# Nanobody designs against a RelE/ParE family toxin

The target was a type II toxin-antitoxin system RelE/ParE family toxin from the Parcubacteria group.

Target sequence: MNIIRTDDFESSFLKLPLEIQRLYSTQAKRFRENWRDPRLHIKKVRGLAHVFSFRITRRYRVLFYFQNAETAIFFDVDHRKDVYE

Starting nanobody, numbered sequentially along the chain: QVQLQESGGGLVQAGGSLRLSCAASGTKVSSNIMGWYRQAPGKEREFVATIFLLGSTEYADSVKGRFTISRDNAKNTVYLQMNSLKPEDTAVYYCAVVALGSHARQYWGQGTQVTVSS

This is the structural model for those sequences.
């Protein structure tokens, strides 16, 4: 799986704690090798068509969509909102 | 303010064609996920077609081979070319955008009616 990171992703990523940035690298490697890896905890994002998330930690996730079968676009990384989960 | 305005709907005979347009303002079609949905009376809104940032497309099985989504970045407009129309395609057609960014949101147009007579 090819990964493309948007400028918005890069801006959000640089604001993350350094330990989260390092944990992202582990999860991004797993995503590249097999995006279906269960350790990613991929979920469809409610209310945003075609948008998915994968977990860095319980509190941080990457938002992405599949451009095609071979490429994913990472467009944000955020602190998880605890409203219903 | 993101706004989407659909046009090009109307009454057409089965087997005919229509082209729908969706003019966007407040966001760029080239920077976001653009899509078409439809809703027939008494039914839930259903997916029709999507075009992604780098130009790949997806279609609902019911419209594959008959409908084509496209965009014109200079006009900030998305199109749905609908060929070989069937009475089952009768619905209100909605343009949608998933506006990407740190506060991603989905926006909807007001819809345009397509009626396919047998």
């Amino acid at each position: 799986m090819n990964i493309i990171r948007t400028d918005d992703f890069e801006s959000s990523f640089l604001k993350l704690p350094l330990e989260i940035q390092r944990l992202y690298s582990t999860q991004a490697k797993r995503f590249r090798e097999n995006w279906r890896d269960p350790r990613l905890h991929i979920k469809k994002v409610r209310g945003l068509a075609h948008v998915f998330s994968f977990r860095i930690t319980r509190r941080y996730r990457v938002l992405f969509y599949f451009q095609n079968a071979e490429t994913a676009i990472f467009f944000d990384v955020d602190h998880r909102k605890d409203v219903y989960e | 303010q993101v706004q989407l305005q659909e046009s090009g709907g109307g009454l057409v005979q089965a087997g005919g064609s229509l082209r729908l347009s969706c003019a966007a303002s407040g966001t760029k079609v080239s920077s976001n996920i653009m899509g078409w949905y439809r809703q027939a009376p008494g039914k839930e809104r259903e997916f029709v077609a999507t075009i992604f940032l780098l130009g790949s497309t997806e279609y609902a099985d019911s419209v594959k081979g008959r409908f084509t989504i496209s965009r014109d970045n200079a006009k900030n407009t998305v199109y749905l070319q609908m060929n070989s129309l069937k009475p089952e395609d009768t619905a209100v057609y909605y343009c949608a955008v998933v506006a990407l960014g740190s506060h991603a949101r989905q926006y909807w147009g007001q819809g345009t009616q397509v009626t396919v007579s047998s």

All structures and binding effects here were computed rather than measured, so experiments could disagree.

## 1. G55F/V98T

G55F/V98T was predicted to weaken binding greatly relative to the starting design. In the binder, Gly55 of CDR2 had grazed target Gln67, and Val98 of CDR3 had packed against target Leu48 and Ala49. The variant had no reliable pose. Threonine may have brought an unwelcome hydroxyl to a nonpolar patch, but the bulky phenylalanine could also have been responsible.

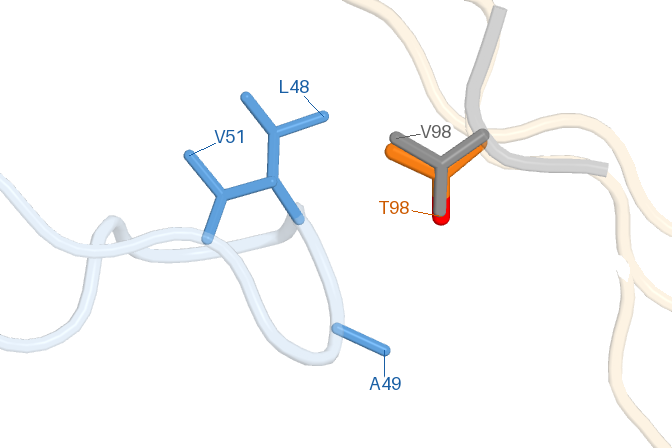
V98T beside target Leu48, Ala49 and Val51, with the old side chain gray, the new one orange and target residues blue. These views use one predicted model apiece and draw its polar contacts as dashes; the description keeps to bonds found in a majority of the models.

## 2. V98F/S102R

With V98F/S102R, predicted affinity fell sharply, and the binder could not be placed with confidence. Phenylalanine may have been too large for valine's place against target Leu48 and Ala49. Binder Ser102 had only brushed target Asp76, but the two mutations' effects were not separated.

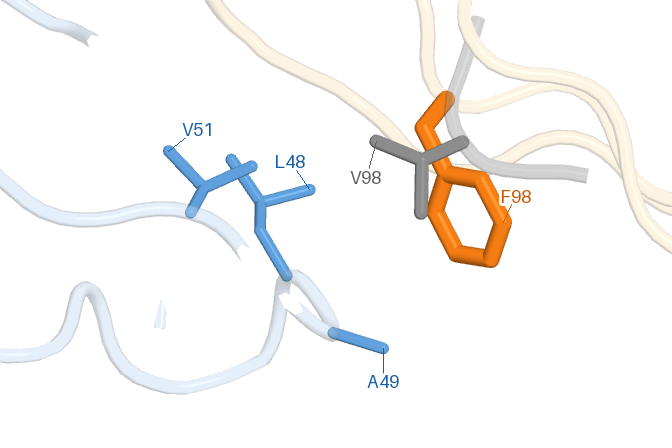
V98F with target Leu48, Ala49 and Val51.

## 3. A104V

A104V was predicted to be deleterious. In CDR3, valine kept alanine's contacts with target Leu48 and Phe75 and added Leu63 and Asp76. In CDR2, however, binder Leu54 and Ser56 each lost a hydrogen bond to target Gln67, while Leu53 gained a backbone bond to target Tyr65. Extra bulk in one loop apparently disturbed the seating of another.

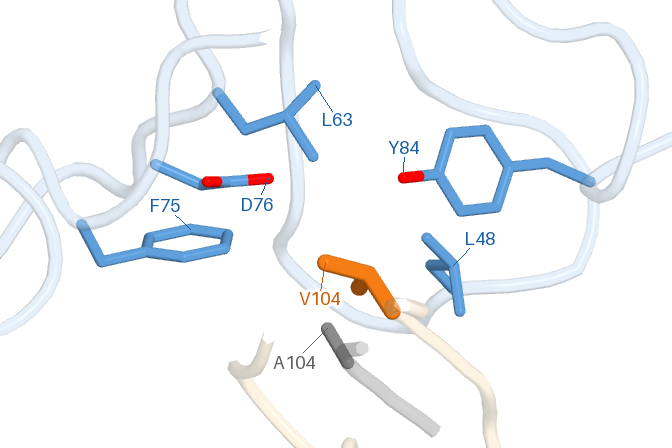
A104V among target Leu48, Leu63, Phe75, Asp76 and Tyr84.

## 4. I33M/V98T

I33M/V98T gave a large predicted loss and no dependable pose. Binder Ile33 in CDR1 had rested on target His50 and Tyr65, where flexible methionine may fit less well. A second loss involving V98T cast suspicion on threonine beside target Leu48 and Ala49, without isolating it.

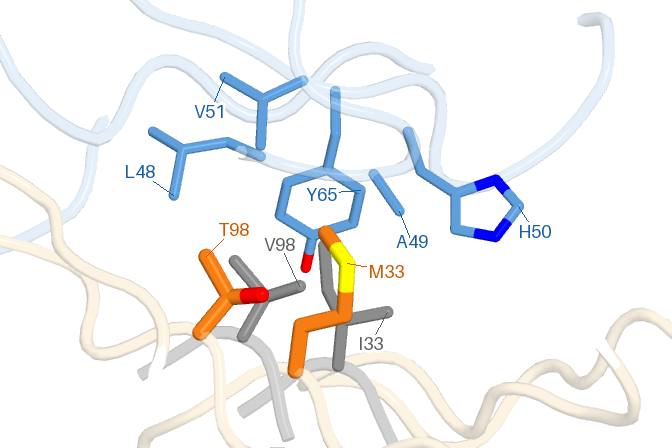
I33M/V98T with target Leu48, Ala49, His50, Val51 and Tyr65.

## 5. G101P/S102K

G101P/S102K was predicted to destabilize the complex severely. Binder Gly101 had lightly touched target Asp8, Phe75 and Asp76, and Ser102 only the last of these. Lysine should suit such acidic neighbors, so proline's restriction of the CDR3 backbone was a plausible cause, though there was no trustworthy pose to check.

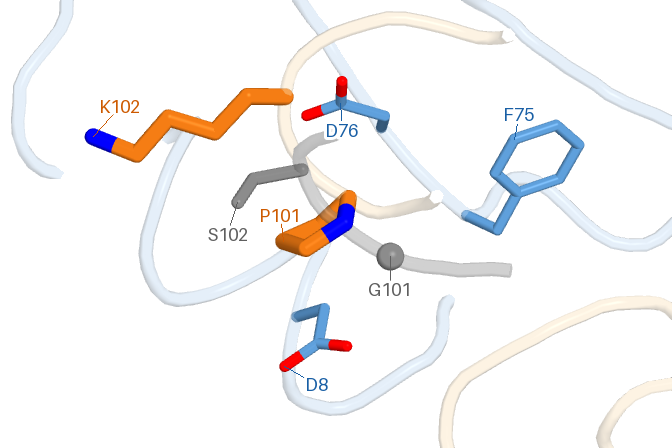
G101P/S102K near target Asp8, Phe75 and Asp76.

## 6. F52G/L53D

F52G/L53D lowered predicted affinity steeply and left the binding mode unresolved. Binder Phe52 had packed against target His50 and Tyr65, and Leu53 against the same tyrosine. Removing the ring and placing a charge next door probably stripped CDR2 of much of its hydrophobic support.

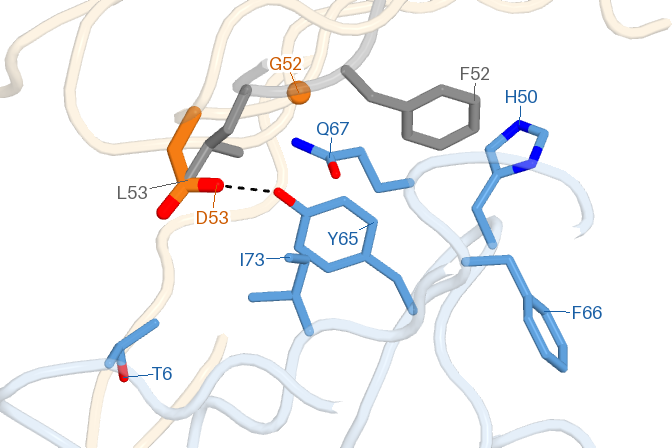
F52G/L53D with target Thr6, His50, Tyr65, Phe66, Gln67 and Ile73.

## 7. T50N/S56Y

T50N/S56Y was predicted to be strongly deleterious, and no convincing pose emerged. Binder Thr50 had hydrogen-bonded to target His50, and Ser56 to both the backbone and side chain of target Gln67. Both replacements can form hydrogen bonds, but their different reach may have spoiled the geometry.

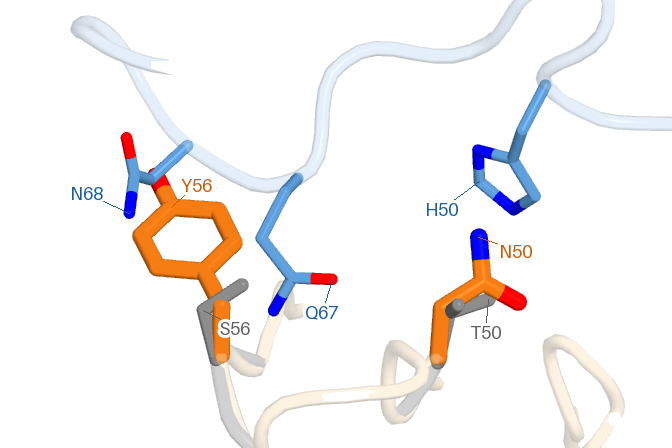
T50N/S56Y laid onto the earlier design's pose, beside target His50, Gln67 and Asn68.

## 8. F52N/Q106M

For F52N/Q106M, the predicted loss was large and the pose uncertain. Asparagine removed the binder's aromatic ring from target His50 and Tyr65, while methionine could not reproduce Gln106's hydrogen bond to the backbone of target Ala49. Either could have accounted for the result.

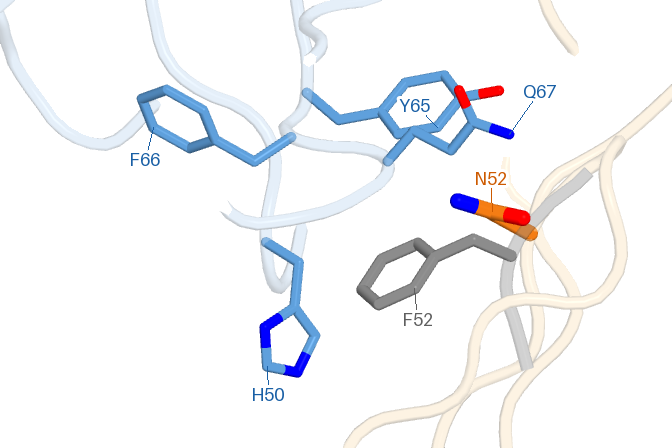
F52N with target His50, Tyr65, Phe66 and Gln67.

## 9. L100P/R105K

L100P/R105K was predicted to weaken binding. Binder Leu100 had lain against target Tyr65 and Phe75, whereas proline met Asp8 and Phe75. Binder Lys105 lacked arginine's faint contact with target Leu48.

The pose also shifted. Binder Ile33 reached target Phe75, and framework residues Tyr37 and Phe47 engaged target Ala49, but Ile33 and Thr50 lost their hold on target His50. The new contacts apparently did not compensate.

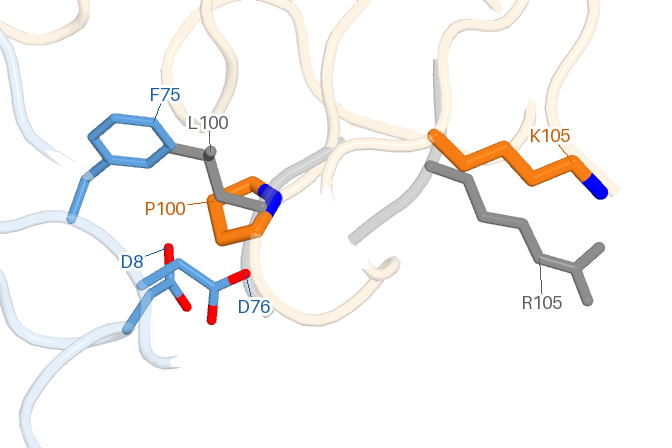
L100P/R105K with target Asp8, Phe75 and Asp76, the old binder laid onto the new pose.

## 10. S56D/S102R

S56D/S102R was predicted to strengthen binding greatly, and this design replaced the start as the current lead. Binder Ser56 had engaged only target Gln67. Aspartate gave up the bond to that residue's backbone but hydrogen-bonded to and packed against both Gln67 and Asn68, whose amides suit a carboxylate acceptor. Binder Arg102 only skimmed target Ser12 and Asp76, so the contacts pointed toward Asp56, although the pair left credit unassigned.

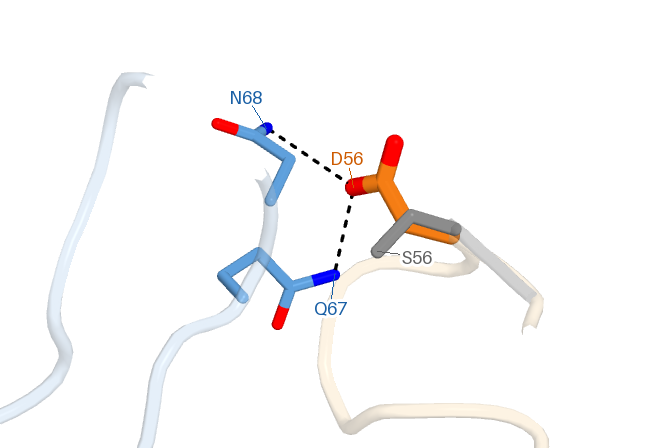
S56D beside target Gln67 and Asn68.

## 11. E58G

E58G was predicted to be roughly neutral and was not kept. Binder Glu58's marginal contact with target His50 disappeared, as did the hydrogen bond from binder Thr50 to that histidine. Neither seemed essential in this background.

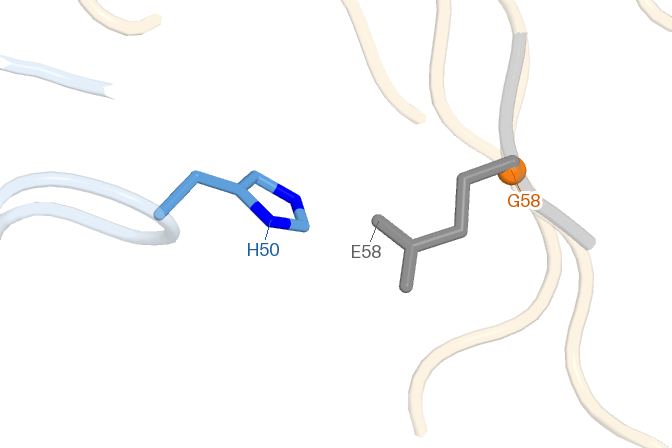
E58G next to target His50.

## 12. L100F/A104P

With L100F/A104P, predicted affinity fell below that of the current lead. Binder residue 100 still met target Tyr65 and Phe75, and residue 104 still met Phe75. The contacts therefore did not explain the loss.

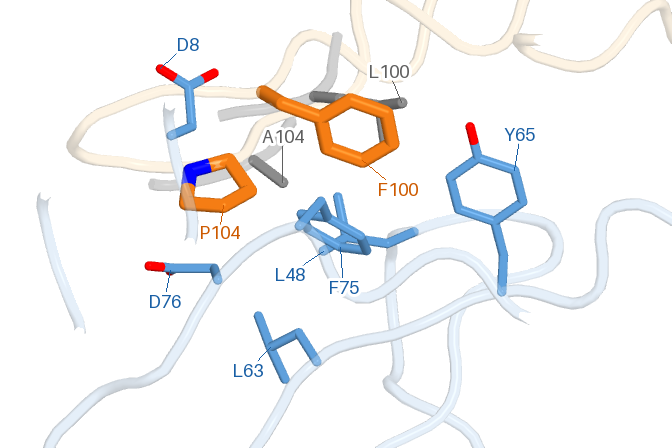
L100F/A104P with target Asp8, Leu48, Leu63, Tyr65, Phe75 and Asp76.

## 13. D56N

D56N produced a large predicted loss. Asparagine bonded to the backbone and side chain of target Gln67 but no longer engaged Asn68, and binder Leu54 lost its backbone bond to Gln67. This single mutation showed that Asp56 mattered in the current lead. As the two side chains are similar in size, the carboxylate's ability to accept bonds from both target amides was the likely difference.

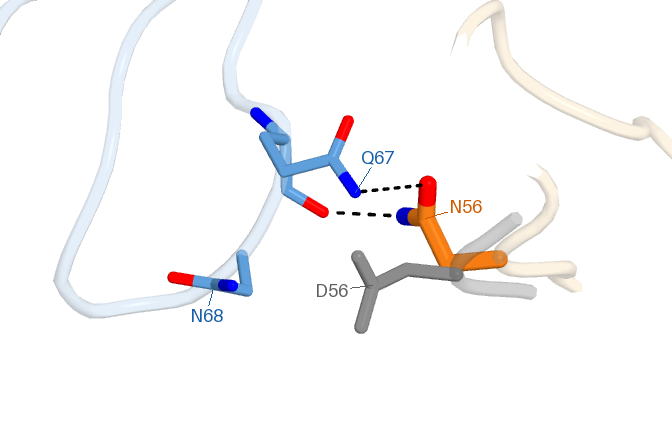
D56N beside target Gln67 and Asn68.

## 14. S31I/L100V

S31I/L100V was predicted to be beneficial and became the current lead. Binder residue 31 made no persistent target contact before or after, and Val100 kept target Phe75 while losing Tyr65. Elsewhere, binder Phe52 gained packing with target Gln67, and Leu53 with target Ile73. CDR2 may have settled more closely, but neither mutation could be credited alone.

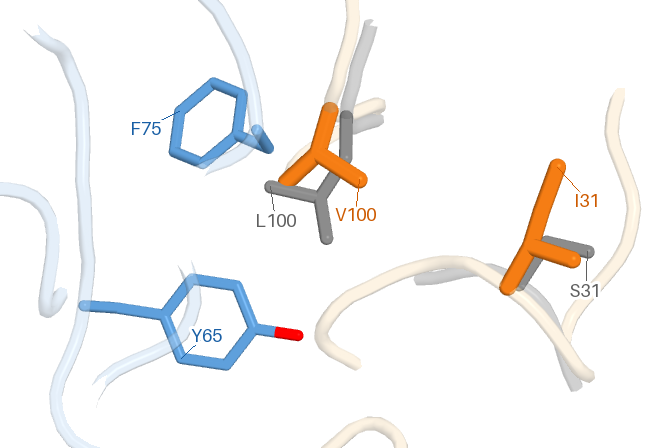
S31I/L100V with target Tyr65 and Phe75.

## 15. V100A/A104L

V100A/A104L was predicted to destabilize the complex greatly, leaving no credible pose. Binder Val100 and Ala104 had both leaned on target Phe75. Shrinking one may have left a gap, while enlarging the other may have crowded the site, consistent with the predicted loss for A104V.

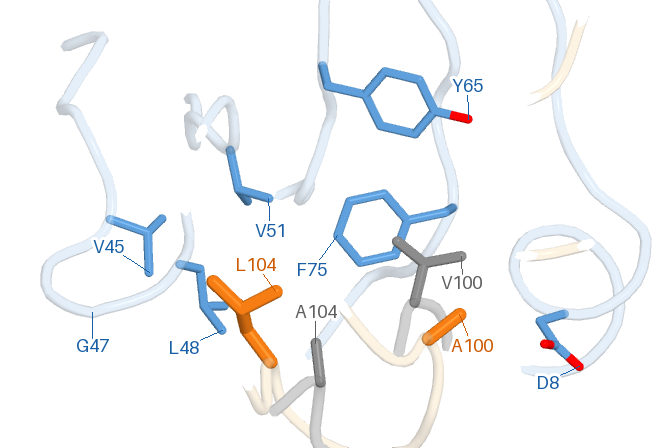
V100A/A104L laid onto the earlier design's pose, with target residues including Leu48, Tyr65 and Phe75.

## 16. G55D/G101S

G55D/G101S reduced predicted affinity. Both binder positions kept their glancing contacts, 55 with target Gln67 and 101 with target Asp8, Phe75 and Asp76. Binder Val100 and Arg102 gained packing with target Tyr65 and Asp76, but binder Phe47, Phe52 and Asp56 lost it with target His50, Gln67 and Asn68, respectively. One or both glycines may have allowed loop shapes that supported those contacts.

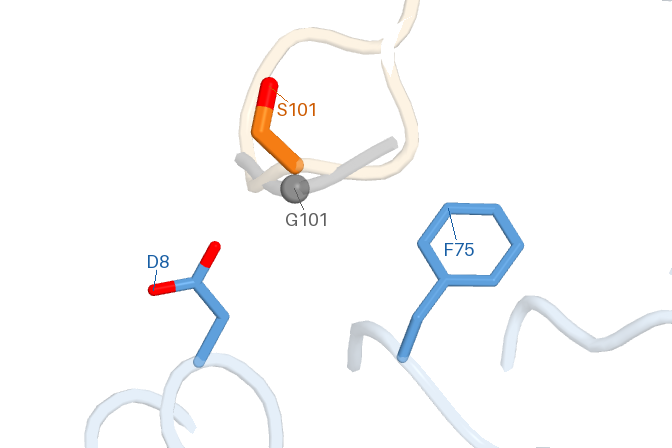
G101S near target Asp8 and Phe75.

## 17. L53P

L53P was predicted to stabilize the complex and was kept. Binder Leu53 had packed against target Ile73 and made a backbone hydrogen bond to target Gln67. Proline traded these for packing against target Tyr65, which binder Val100 also regained. Better coverage of the tyrosine, or a stiffer CDR2, may have outweighed what was lost.

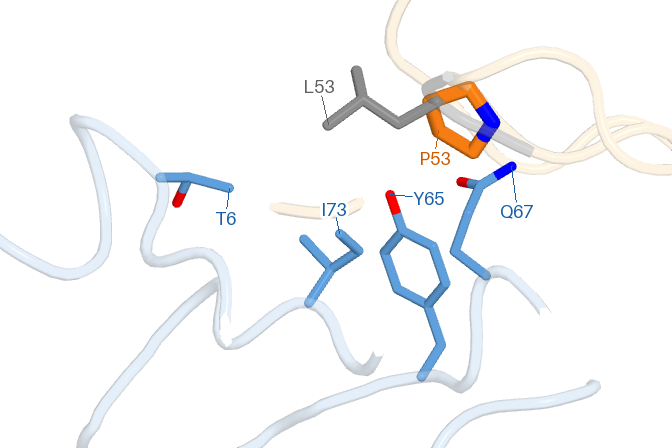
L53P with target Thr6, Tyr65, Gln67 and Ile73.

## The final design and what the target favors

Design 17 was the best overall, carrying S31I/L53P/S56D/L100V/S102R, with a confidently modelled interface and a large predicted gain over the start.

Final sequence: QVQLQESGGGLVQAGGSLRLSCAASGTKVSINIMGWYRQAPGKEREFVATIFPLGDTEYADSVKGRFTISRDNAKNTVYLQMNSLKPEDTAVYYCAVVAVGRHARQYWGQGTQVTVSS

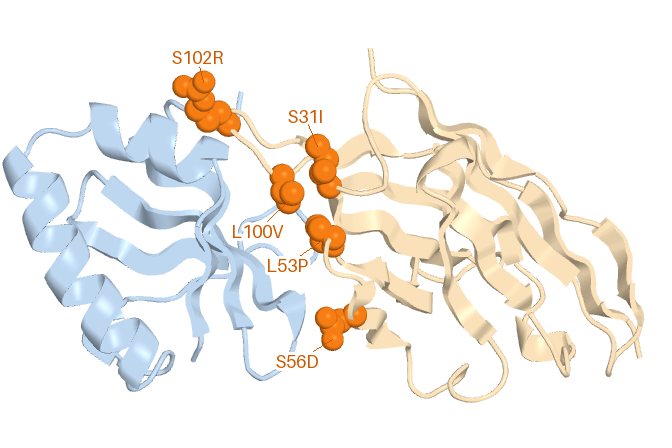
The final complex, with the target pale blue, the binder pale orange and side chains that differ from the start as orange spheres.

The predictions favored aspartate at binder position 56, bridging target Gln67 and Asn68 alongside a backbone bond from binder Leu54 to Gln67. Target His50 and Tyr65 took mainly hydrophobic partners: binder Ile33 and Phe52 covered both, Phe47 and the hydrogen-bonding Thr50 met the histidine, and Pro53 met the tyrosine.

In CDR3, the predictions favored compact nonpolar side chains: Val98 against target Leu48 and Ala49, Val100 against target Tyr65 and Phe75, and Ala104 against Phe75. Binder Gln106 supplied an amide for the backbone of target Ala49. Binder Arg102 packed against target Asp76 but lay near the like charge of target Lys15, and its own value, like that of binder Ile31, remained untested.

Single mutations argued against asparagine at binder position 56 and valine at 104. Paired mutations argued, less specifically, against removing the ring of Phe52, making position 98 polar or bulky, and replacing Gly55 or Gly101. Added CDR3 contacts brought no predicted gain when CDR2 lost part of its hold on the target.